Client: The target is a phage regulatory protein from Clostridium.

Target sequence: MNKLSVLNKKELTITSVELVDIINEFRKLEGNRAELQHKSFIAKIKNELETLKNLKISQQNIFPSNYIDSRGKQQPCYELTRDGMLQMLNSESALVRYKTVEYINKLESHIKMHQITNEEQFENIDHFKKEQLQLQFVVDMLKVNDGSKIKMLKEFNEAHNLTTQYLPDYTEEKITKSLSALIKEYKVPLSAIKMNNILIELGILEEKKELLRAKELKNINH

Starting minibinder: SRIYVRFVRDKKGKVHTLIMDADKQSVSYDGKTIELTDDDGNPVKLSPAQLILVFRIVITAIQNQ

In silico complex, binder last:
């Protein structure tokens, strides 16, 4: 289902069908309010446009369009810009108006991020690449146990101010093997000393004498 | 080509970026990059399982920082 209709890179539009659905979701927050019918909304739009036409006001916010209904039949609707959407919200309650504007603002932010990613904003391209690499990383880590995957996703989401509410509860699995035992088991062509020197070069371990200890390895999952 | 990324919280709550590039056989921590070499200084080519182990070792070290 297409919830957005984008005419060009710079302008958000949605259909009157989608806007009615959004309004009705927020009307539910006020209890058992009557559902707004798309036919009634269309009639409101027609009256609005006819009034503007009679006043000889040219407007660029609401355009005739069509959609395919659940029967597969083509039906008339409108496409609305942000200003068109705001114009048609004037009869809704304060709660519905606030929530719908908040939703529209989120859609605009999402569209803007897509446009930036496609263009010339190098910092924003790096952020988008990090999101894509996280998905690749999760796929690659299917070789690790689910507890480790959940922990990695939780830390990623928290670092990016994303919710973790949908993640299953996780208990940490413990690693009881030393660094040397792990290197031997996996036949890694690096000694424990070399591994610790890499950590020192990266700035993770203090230079001078901190070898990675068995206690510090307890959180590595197999 | 494969690039592995993890955001890792240390004990102080600061979040660090860890990246491992399988093609380059390199590790990057908060923008500082080192190519992985063996004990003799020669380039290595770690299998995916070995890379994941090294990646987790580095993650554990960061978490204990």
């Amino acid at each position: 289902m297409n919830k957005l209709s984008v005419l060009n890179k710079k302008e958000l539009t949605i259909t009157s069908v989608e806007l009615v659905d959004i309004i009705n979701e927020f009307r539910k927050l006020e209890g058992n309010r009557a559902e707004l019918q798309h036919k009634s909304f269309i009639a409101k739009i027609k009256n609005e446009l006819e009034t503007l036409k009679n006043l000889k006001i040219s407007q660029q916010n609401i355009f005739p369009s069509n959609y395919i209904d659940s029967r597969g039949k083509q039906q008339p609707c409108y496409e609305l810009t942000r200003d068109g959407m705001l114009q048609m919200l004037n009869s809704e309650s304060a709660l519905v108006r606030y929530k719908t504007v908040e939703y529209i603002n989120k859609l605009e932010s999402h569209i803007k991020m897509h446009q930036i990613t496609n263009e010339e904003q190098f910092e924003n391209i790096d952020h988008f690449k990090k999101e894509q690499l996280q998905l690749q990383f999760v796929v690659d880590m299917l070789k690790v146990n689910d507890g480790s995957k959940i922990k990695m996703l939780k830390e990623f989401n928290e670092a990016h101010n994303l919710t973790t509410q949908y993640l299953p509860d996780y208990t940490e699995e413990k690693i009881t093997k030393s660094l040397s035992a792990l290197i031997k088991e996996y036949k890694v062509p690096l000694s424990a000393i070399k591994m610790n020197n890499i950590l020192i070069e990266l700035g993770i371990l203090e230079e001078k004498k901190e070898l990675l200890r068995a206690k510090e390895l307890k959180n590595i999952n197999h | 080509s494969r690039i592995y990324v993890r955001f890792v919280r240390d004990k102080k709550g600061k979040v660090h970026t860890l990246i491992m590039d399988a093609d380059k056989q390199s590790v990057s921590y908060d923008g500082k990059t080192i190519e992985l070499t063996d004990d003799d200084g020669n380039p290595v080519k770690l299998s995916p399982a070995q890379l994941i182990l090294v990646f987790r070792i580095v993650i554990t070290a960061i978490q204990n920082q």

Consultant: All structures and outcomes here are computed predictions, judged at the binding interface, rather than measurements.

Client: What does the binder swap D39F do?

Consultant: Asp39, in a loop, hydrogen-bonds to the backbone and side chain of the target's Ser191. The design ranks worse. Its pose is uncertain, but a phenylalanine side chain cannot make those bonds, which may explain the loss.

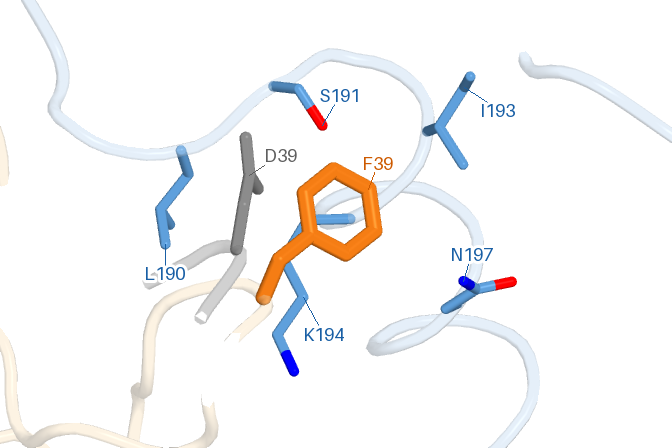
D39F overlaid on the earlier pose, with the old side chain gray, the new one orange, and target residues including Ser191 and Lys194 blue. Dashes in these pictures mark polar contacts in a single prediction; the text goes by what most predictions agree on, which may be fewer bonds.

Client: And V54A, in the helix?

Consultant: Val54 rests against the target's Met195. Alanine ranks worse. No reliable placement emerges, though the smaller side chain plausibly gives up hydrophobic contact.

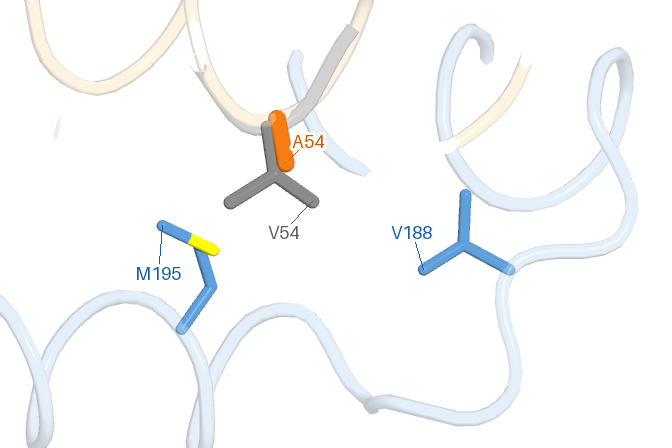
V54A overlaid on the earlier pose, beside target Val188 and Met195.

Client: What about F7R?

Consultant: Phe7, on the first strand, has no consistent partner on the target. The ranking stays about level. Arginine's contacts cannot be read with confidence, and the starting design remains the current lead.

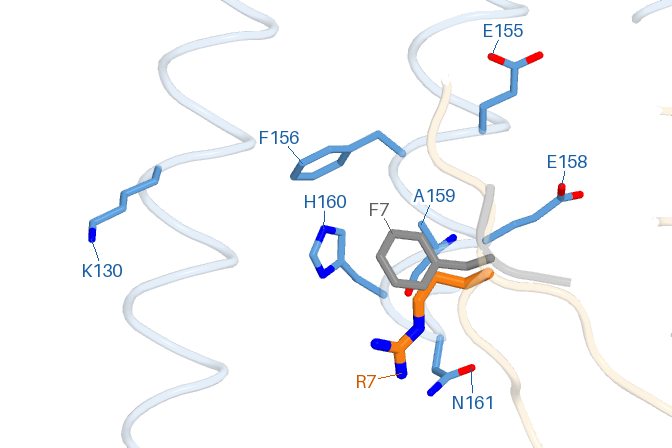
F7R with target residues including Glu155, Phe156 and Glu158.

Client: How does L53W fare?

Consultant: Leu53, in the helix, lies against the target's Leu182 and Tyr186. This one ranks worse. Tryptophan may be too bulky there, but the pose is too uncertain to show it.

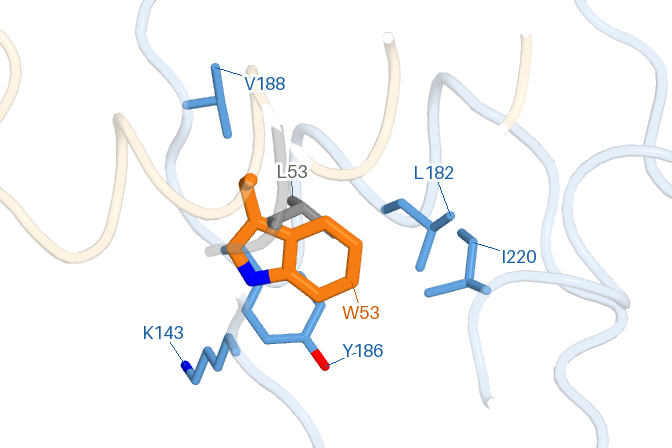
L53W near target Leu182, Tyr186 and Val188.

Client: And T60I?

Consultant: Thr60, further along the helix, touches the target's Glu216 and Leu217. The ranking hardly moves, and without a dependable pose the contacts offer no explanation.

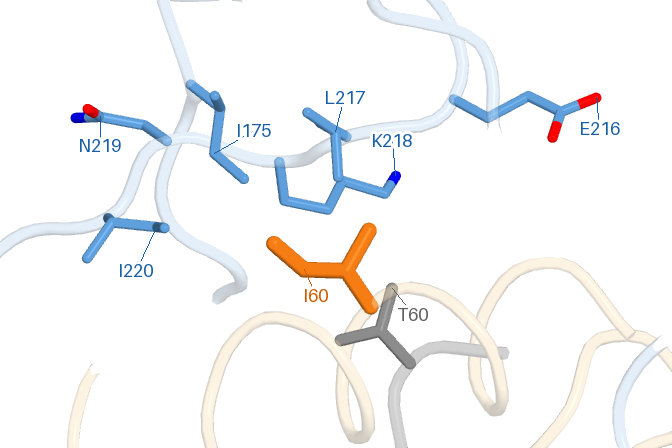
T60I near target Glu216, Leu217 and Ile220.

Client: What happens with N64Q?

Consultant: Asn64, at the helix's end, touches the target's Glu216 and hydrogen-bonds to its backbone. Glutamine ranks about the same. Its placement is unresolved, though keeping the amide may make this a mild change.

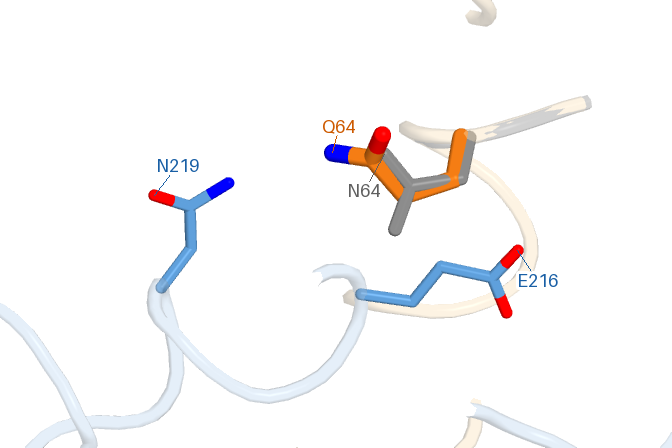
N64Q overlaid on the earlier pose, beside target Glu216 and Asn219.

Client: And P48E?

Consultant: Pro48, at the helix's start, makes no lasting contact with the target. The ranking is essentially unchanged, and the pose is unclear. The starting design is still the current lead.

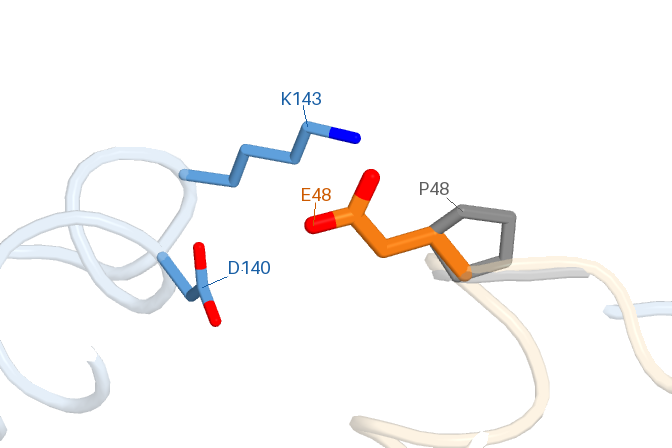
P48E overlaid on the earlier pose, near target Asp140 and Lys143.

Client: What does F7N do?

Consultant: Phe7, as before, lacks a regular target partner. This design ranks far better and becomes the current lead. The binder takes a different pose, in which Asn7 hydrogen-bonds to the target's Asn2 and Leu4 backbone, touches its Val6, and pairs backbone to backbone with its Leu7. Since arginine brings no gain, removing the ring seems insufficient. A short, neutral amide may help the target's N-terminal stretch settle alongside the strand.

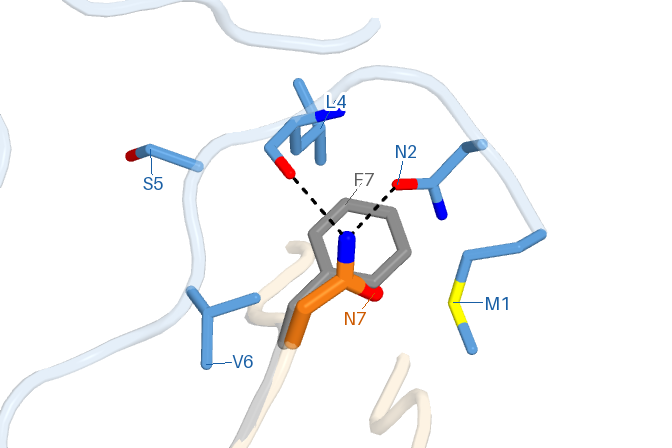
F7N with the old binder overlaid on the new pose, beside target Asn2, Leu4 and Val6.

Client: How about A49V?

Consultant: In this pose Ala49, early in the helix, touches the target's Tyr103 and hydrogen-bonds through its own backbone to target Glu25 and Tyr103. Valine ranks better, so the current lead is now F7N+A49V. It keeps those bonds and nestles among the target's Ile22, Glu25, Phe26, Tyr103 and Tyr186, probably filling a largely hydrophobic pocket that alanine leaves partly empty.

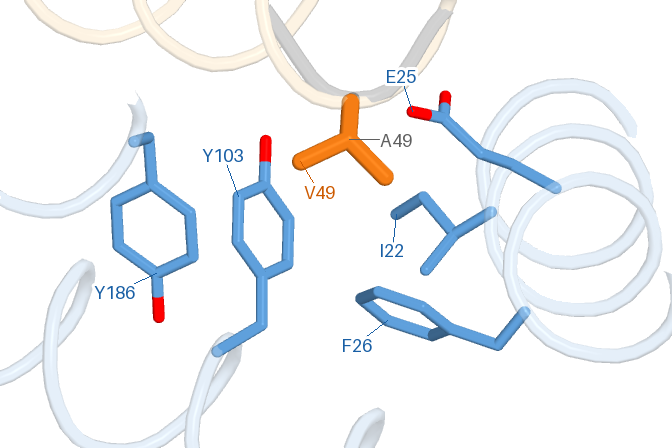
A49V among target Ile22, Glu25, Phe26, Tyr103 and Tyr186.

Client: And Y4H?

Consultant: Tyr4, on the first strand, lies across the target's Val17, Glu18 and Asp21 and hydrogen-bonds to Asp21. Histidine ranks far worse. It only grazes those residues, and binder Arg6 loses its bond to the target's Thr13 backbone. New contacts elsewhere, including a salt bridge from binder Arg56 to target Glu18, do not compensate. Tyrosine's reach and hydroxyl likely both matter.

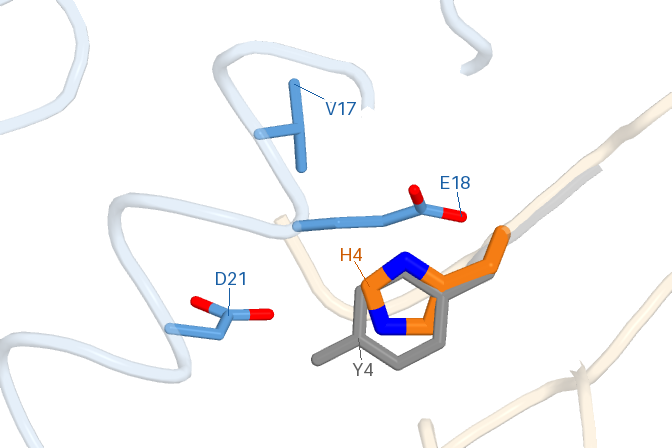
Y4H beside target Val17, Glu18 and Asp21.

Client: What comes of Y29R?

Consultant: Tyr29, on the third strand, leans on the target's Leu202 and Ile204. The result is roughly a tie, and the swap is not kept. Arginine retains both contacts and adds a bond to the Leu202 backbone, while other contacts come and go. Its long aliphatic stem may stand in for the ring.

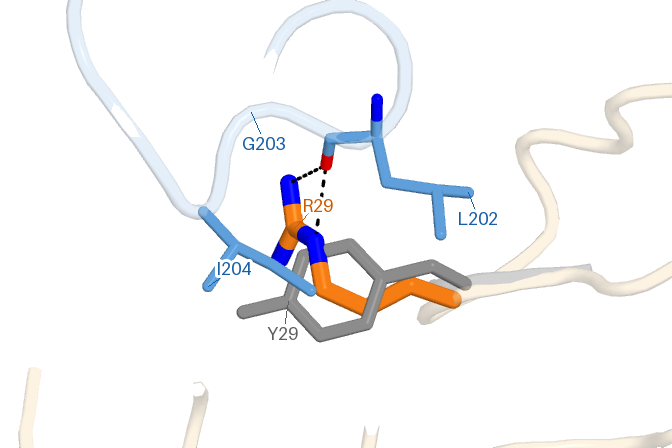
Y29R beside target Leu202, Gly203 and Ile204.

Client: And V5T?

Consultant: Val5, on the first strand, meets the target's Leu4 and Ile68. Threonine ranks about level, leaving the current lead in place. It touches the same residues, probably because its branched shape resembles valine's.

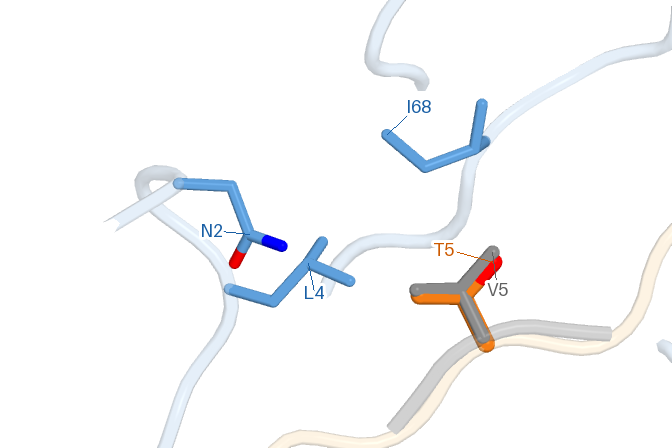
V5T near target Asn2, Leu4 and Ile68.

Client: What about D39E?

Consultant: Asp39 still bonds to the backbone and side chain of the target's Ser191. There is no real change in rank, so aspartate stays. Glutamate keeps the side-chain bond but loses the backbone one, with some contacts shifting elsewhere. An acidic group may be enough here, which would fit phenylalanine's result in the starting design.

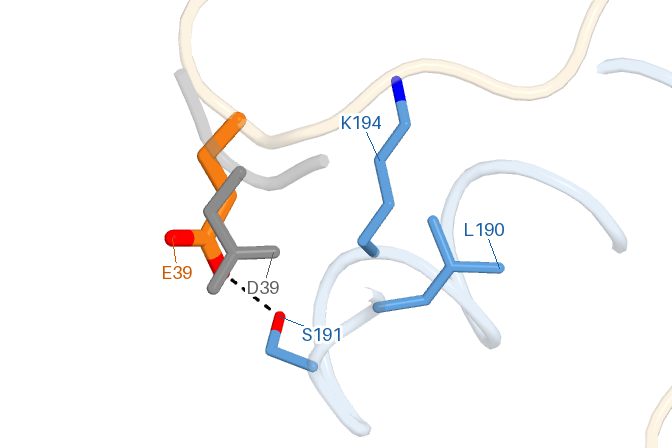
D39E beside target Leu190, Ser191 and Lys194.

Client: How does R6N do?

Consultant: Arg6, on the first strand, forms salt bridges with the target's Glu18 and Glu79, hydrogen-bonds to its Thr13, and touches its Leu7 and Thr15. The design ranks far worse. Asn6 holds no consistent contact, and binder Asn7 loses its backbone pairing with target Leu7. Asparagine seems to lack the length and charge this acidic patch calls for.

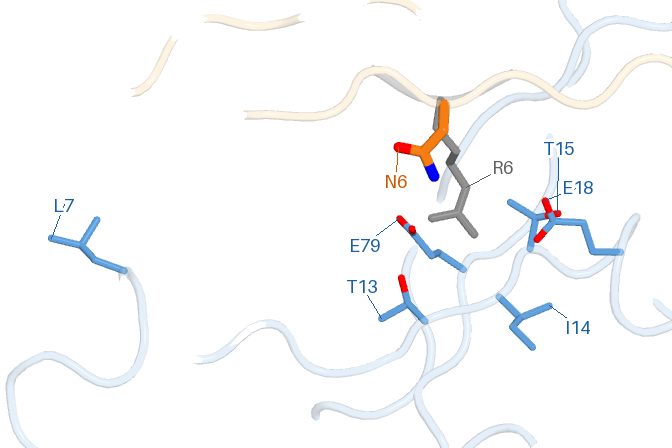
R6N with target Thr13, Thr15, Glu18 and Glu79.

Client: And R9W?

Consultant: Arg9, on the same strand, touches the target's Val6, pairs with its Leu7 backbone and bonds to its Asn8. Tryptophan ranks much the same and is not carried forward. Those contacts disappear, as does binder Asn7's pairing with target Leu7. The contacts do not explain why this costs so little.

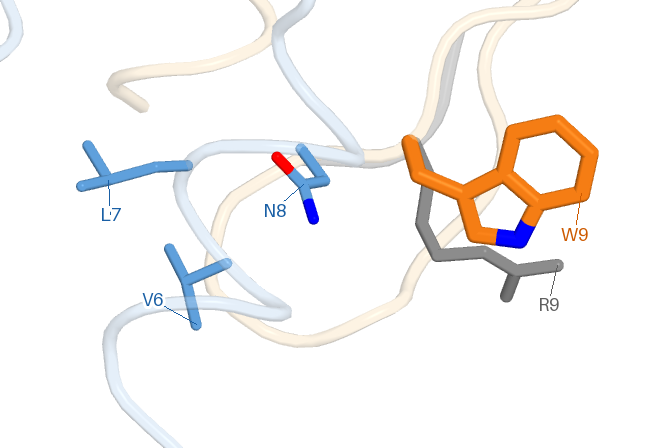
R9W near target Val6, Leu7 and Asn8.

Client: What does V49F do?

Consultant: Val49 sits among the target's Ile22, Glu25, Phe26, Tyr103 and Tyr186. With phenylalanine, the design ranks far worse. The Tyr186 contact and the backbone bond to Glu25 vanish, and binder Ser47 also loses its bond to Glu25. The ring is probably too large for the helix to seat as before.

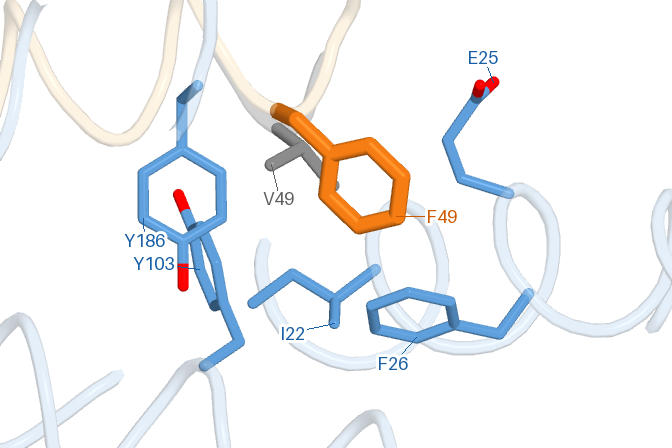
V49F among target Ile22, Glu25, Phe26, Tyr103 and Tyr186.

Client: And V49K?

Consultant: This replaces the same valine in the same pocket. It ranks far worse than the current lead. Lysine gains a salt bridge with target Glu25 but loses Ile22, and binder Ile57 parts from target His110. Putting a long, charged chain in a snug, mostly hydrophobic site likely costs more than the salt bridge returns.

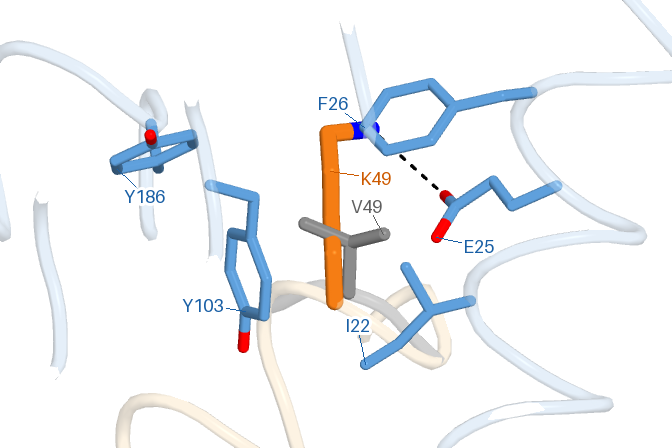
V49K among target Ile22, Glu25, Phe26, Tyr103 and Tyr186.

Client: How about R56Y?

Consultant: Arg56, midway along the helix, touches the target's Leu12 and Leu107 and bonds to its Thr13 backbone. Tyrosine ranks better and joins the current lead. It preserves those interactions, adds contact with target Ile14 and Glu18, and hydrogen-bonds to Glu18. Elsewhere, binder Leu53 reaches target Tyr103 and binder Thr60 reaches target Ile111, though some contacts near the helix's start are lost, including Val49's with target Ile22. The ring probably covers this hydrophobic patch more fully while its hydroxyl serves the polar edge.

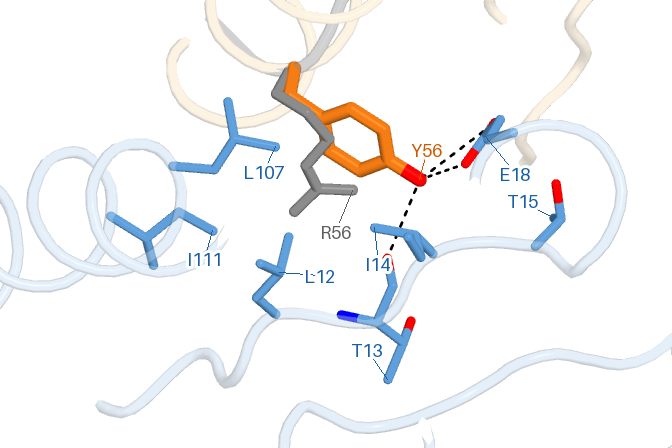
R56Y among target Leu12, Thr13, Ile14, Glu18 and Leu107.

Client: Which design is best overall?

Consultant: F7N+A49V+R56Y, which ranks far better than the start and has a confidently predicted interface.

Final sequence: SRIYVRNVRDKKGKVHTLIMDADKQSVSYDGKTIELTDDDGNPVKLSPVQLILVFYIVITAIQNQ

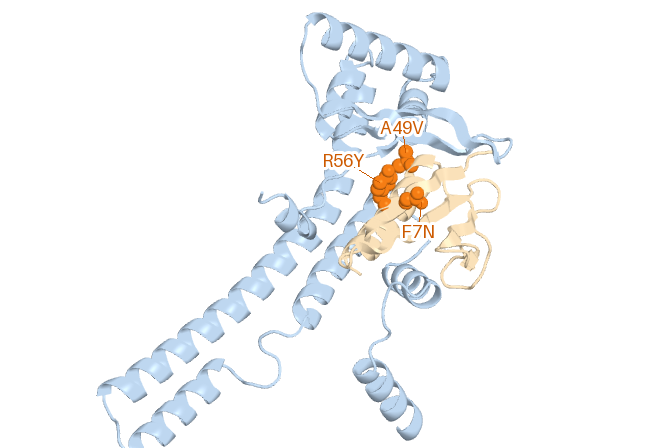
The whole final complex, with the target pale blue, the binder pale orange and the side chains of F7N+A49V+R56Y as orange spheres.

Client: So what does this target want from a binder?

Consultant: On the binder's first strand, the predictions favor Tyr4 reaching the target's Asp21 and a long, positive Arg6 facing its Thr13 and Glu79. They also favor asparagine at position 7. That swap brings the large gain and the changed pose, although Asn7 is not among the final design's steady contacts, so its lasting role is uncertain.

In the helix, they favor a compact hydrophobe, valine, at 49 against the target's Phe26, Tyr103 and Tyr186, and tyrosine at 56, combining hydrophobic contact with hydrogen bonding. Moderate hydrophobes at 53 and 54 also appear preferred, though that evidence comes from uncertain poses before the rearrangement. In the loop, either acidic residue serves at 39, opposite target Ser191. Binder positions 5, 9 and 29 each tolerate the one swap tried.

The predictions argue against histidine at 4, a short neutral residue at 6, and a bulky or charged one at 49. More tentatively, they disfavor phenylalanine at 39, tryptophan at 53 and alanine at 54.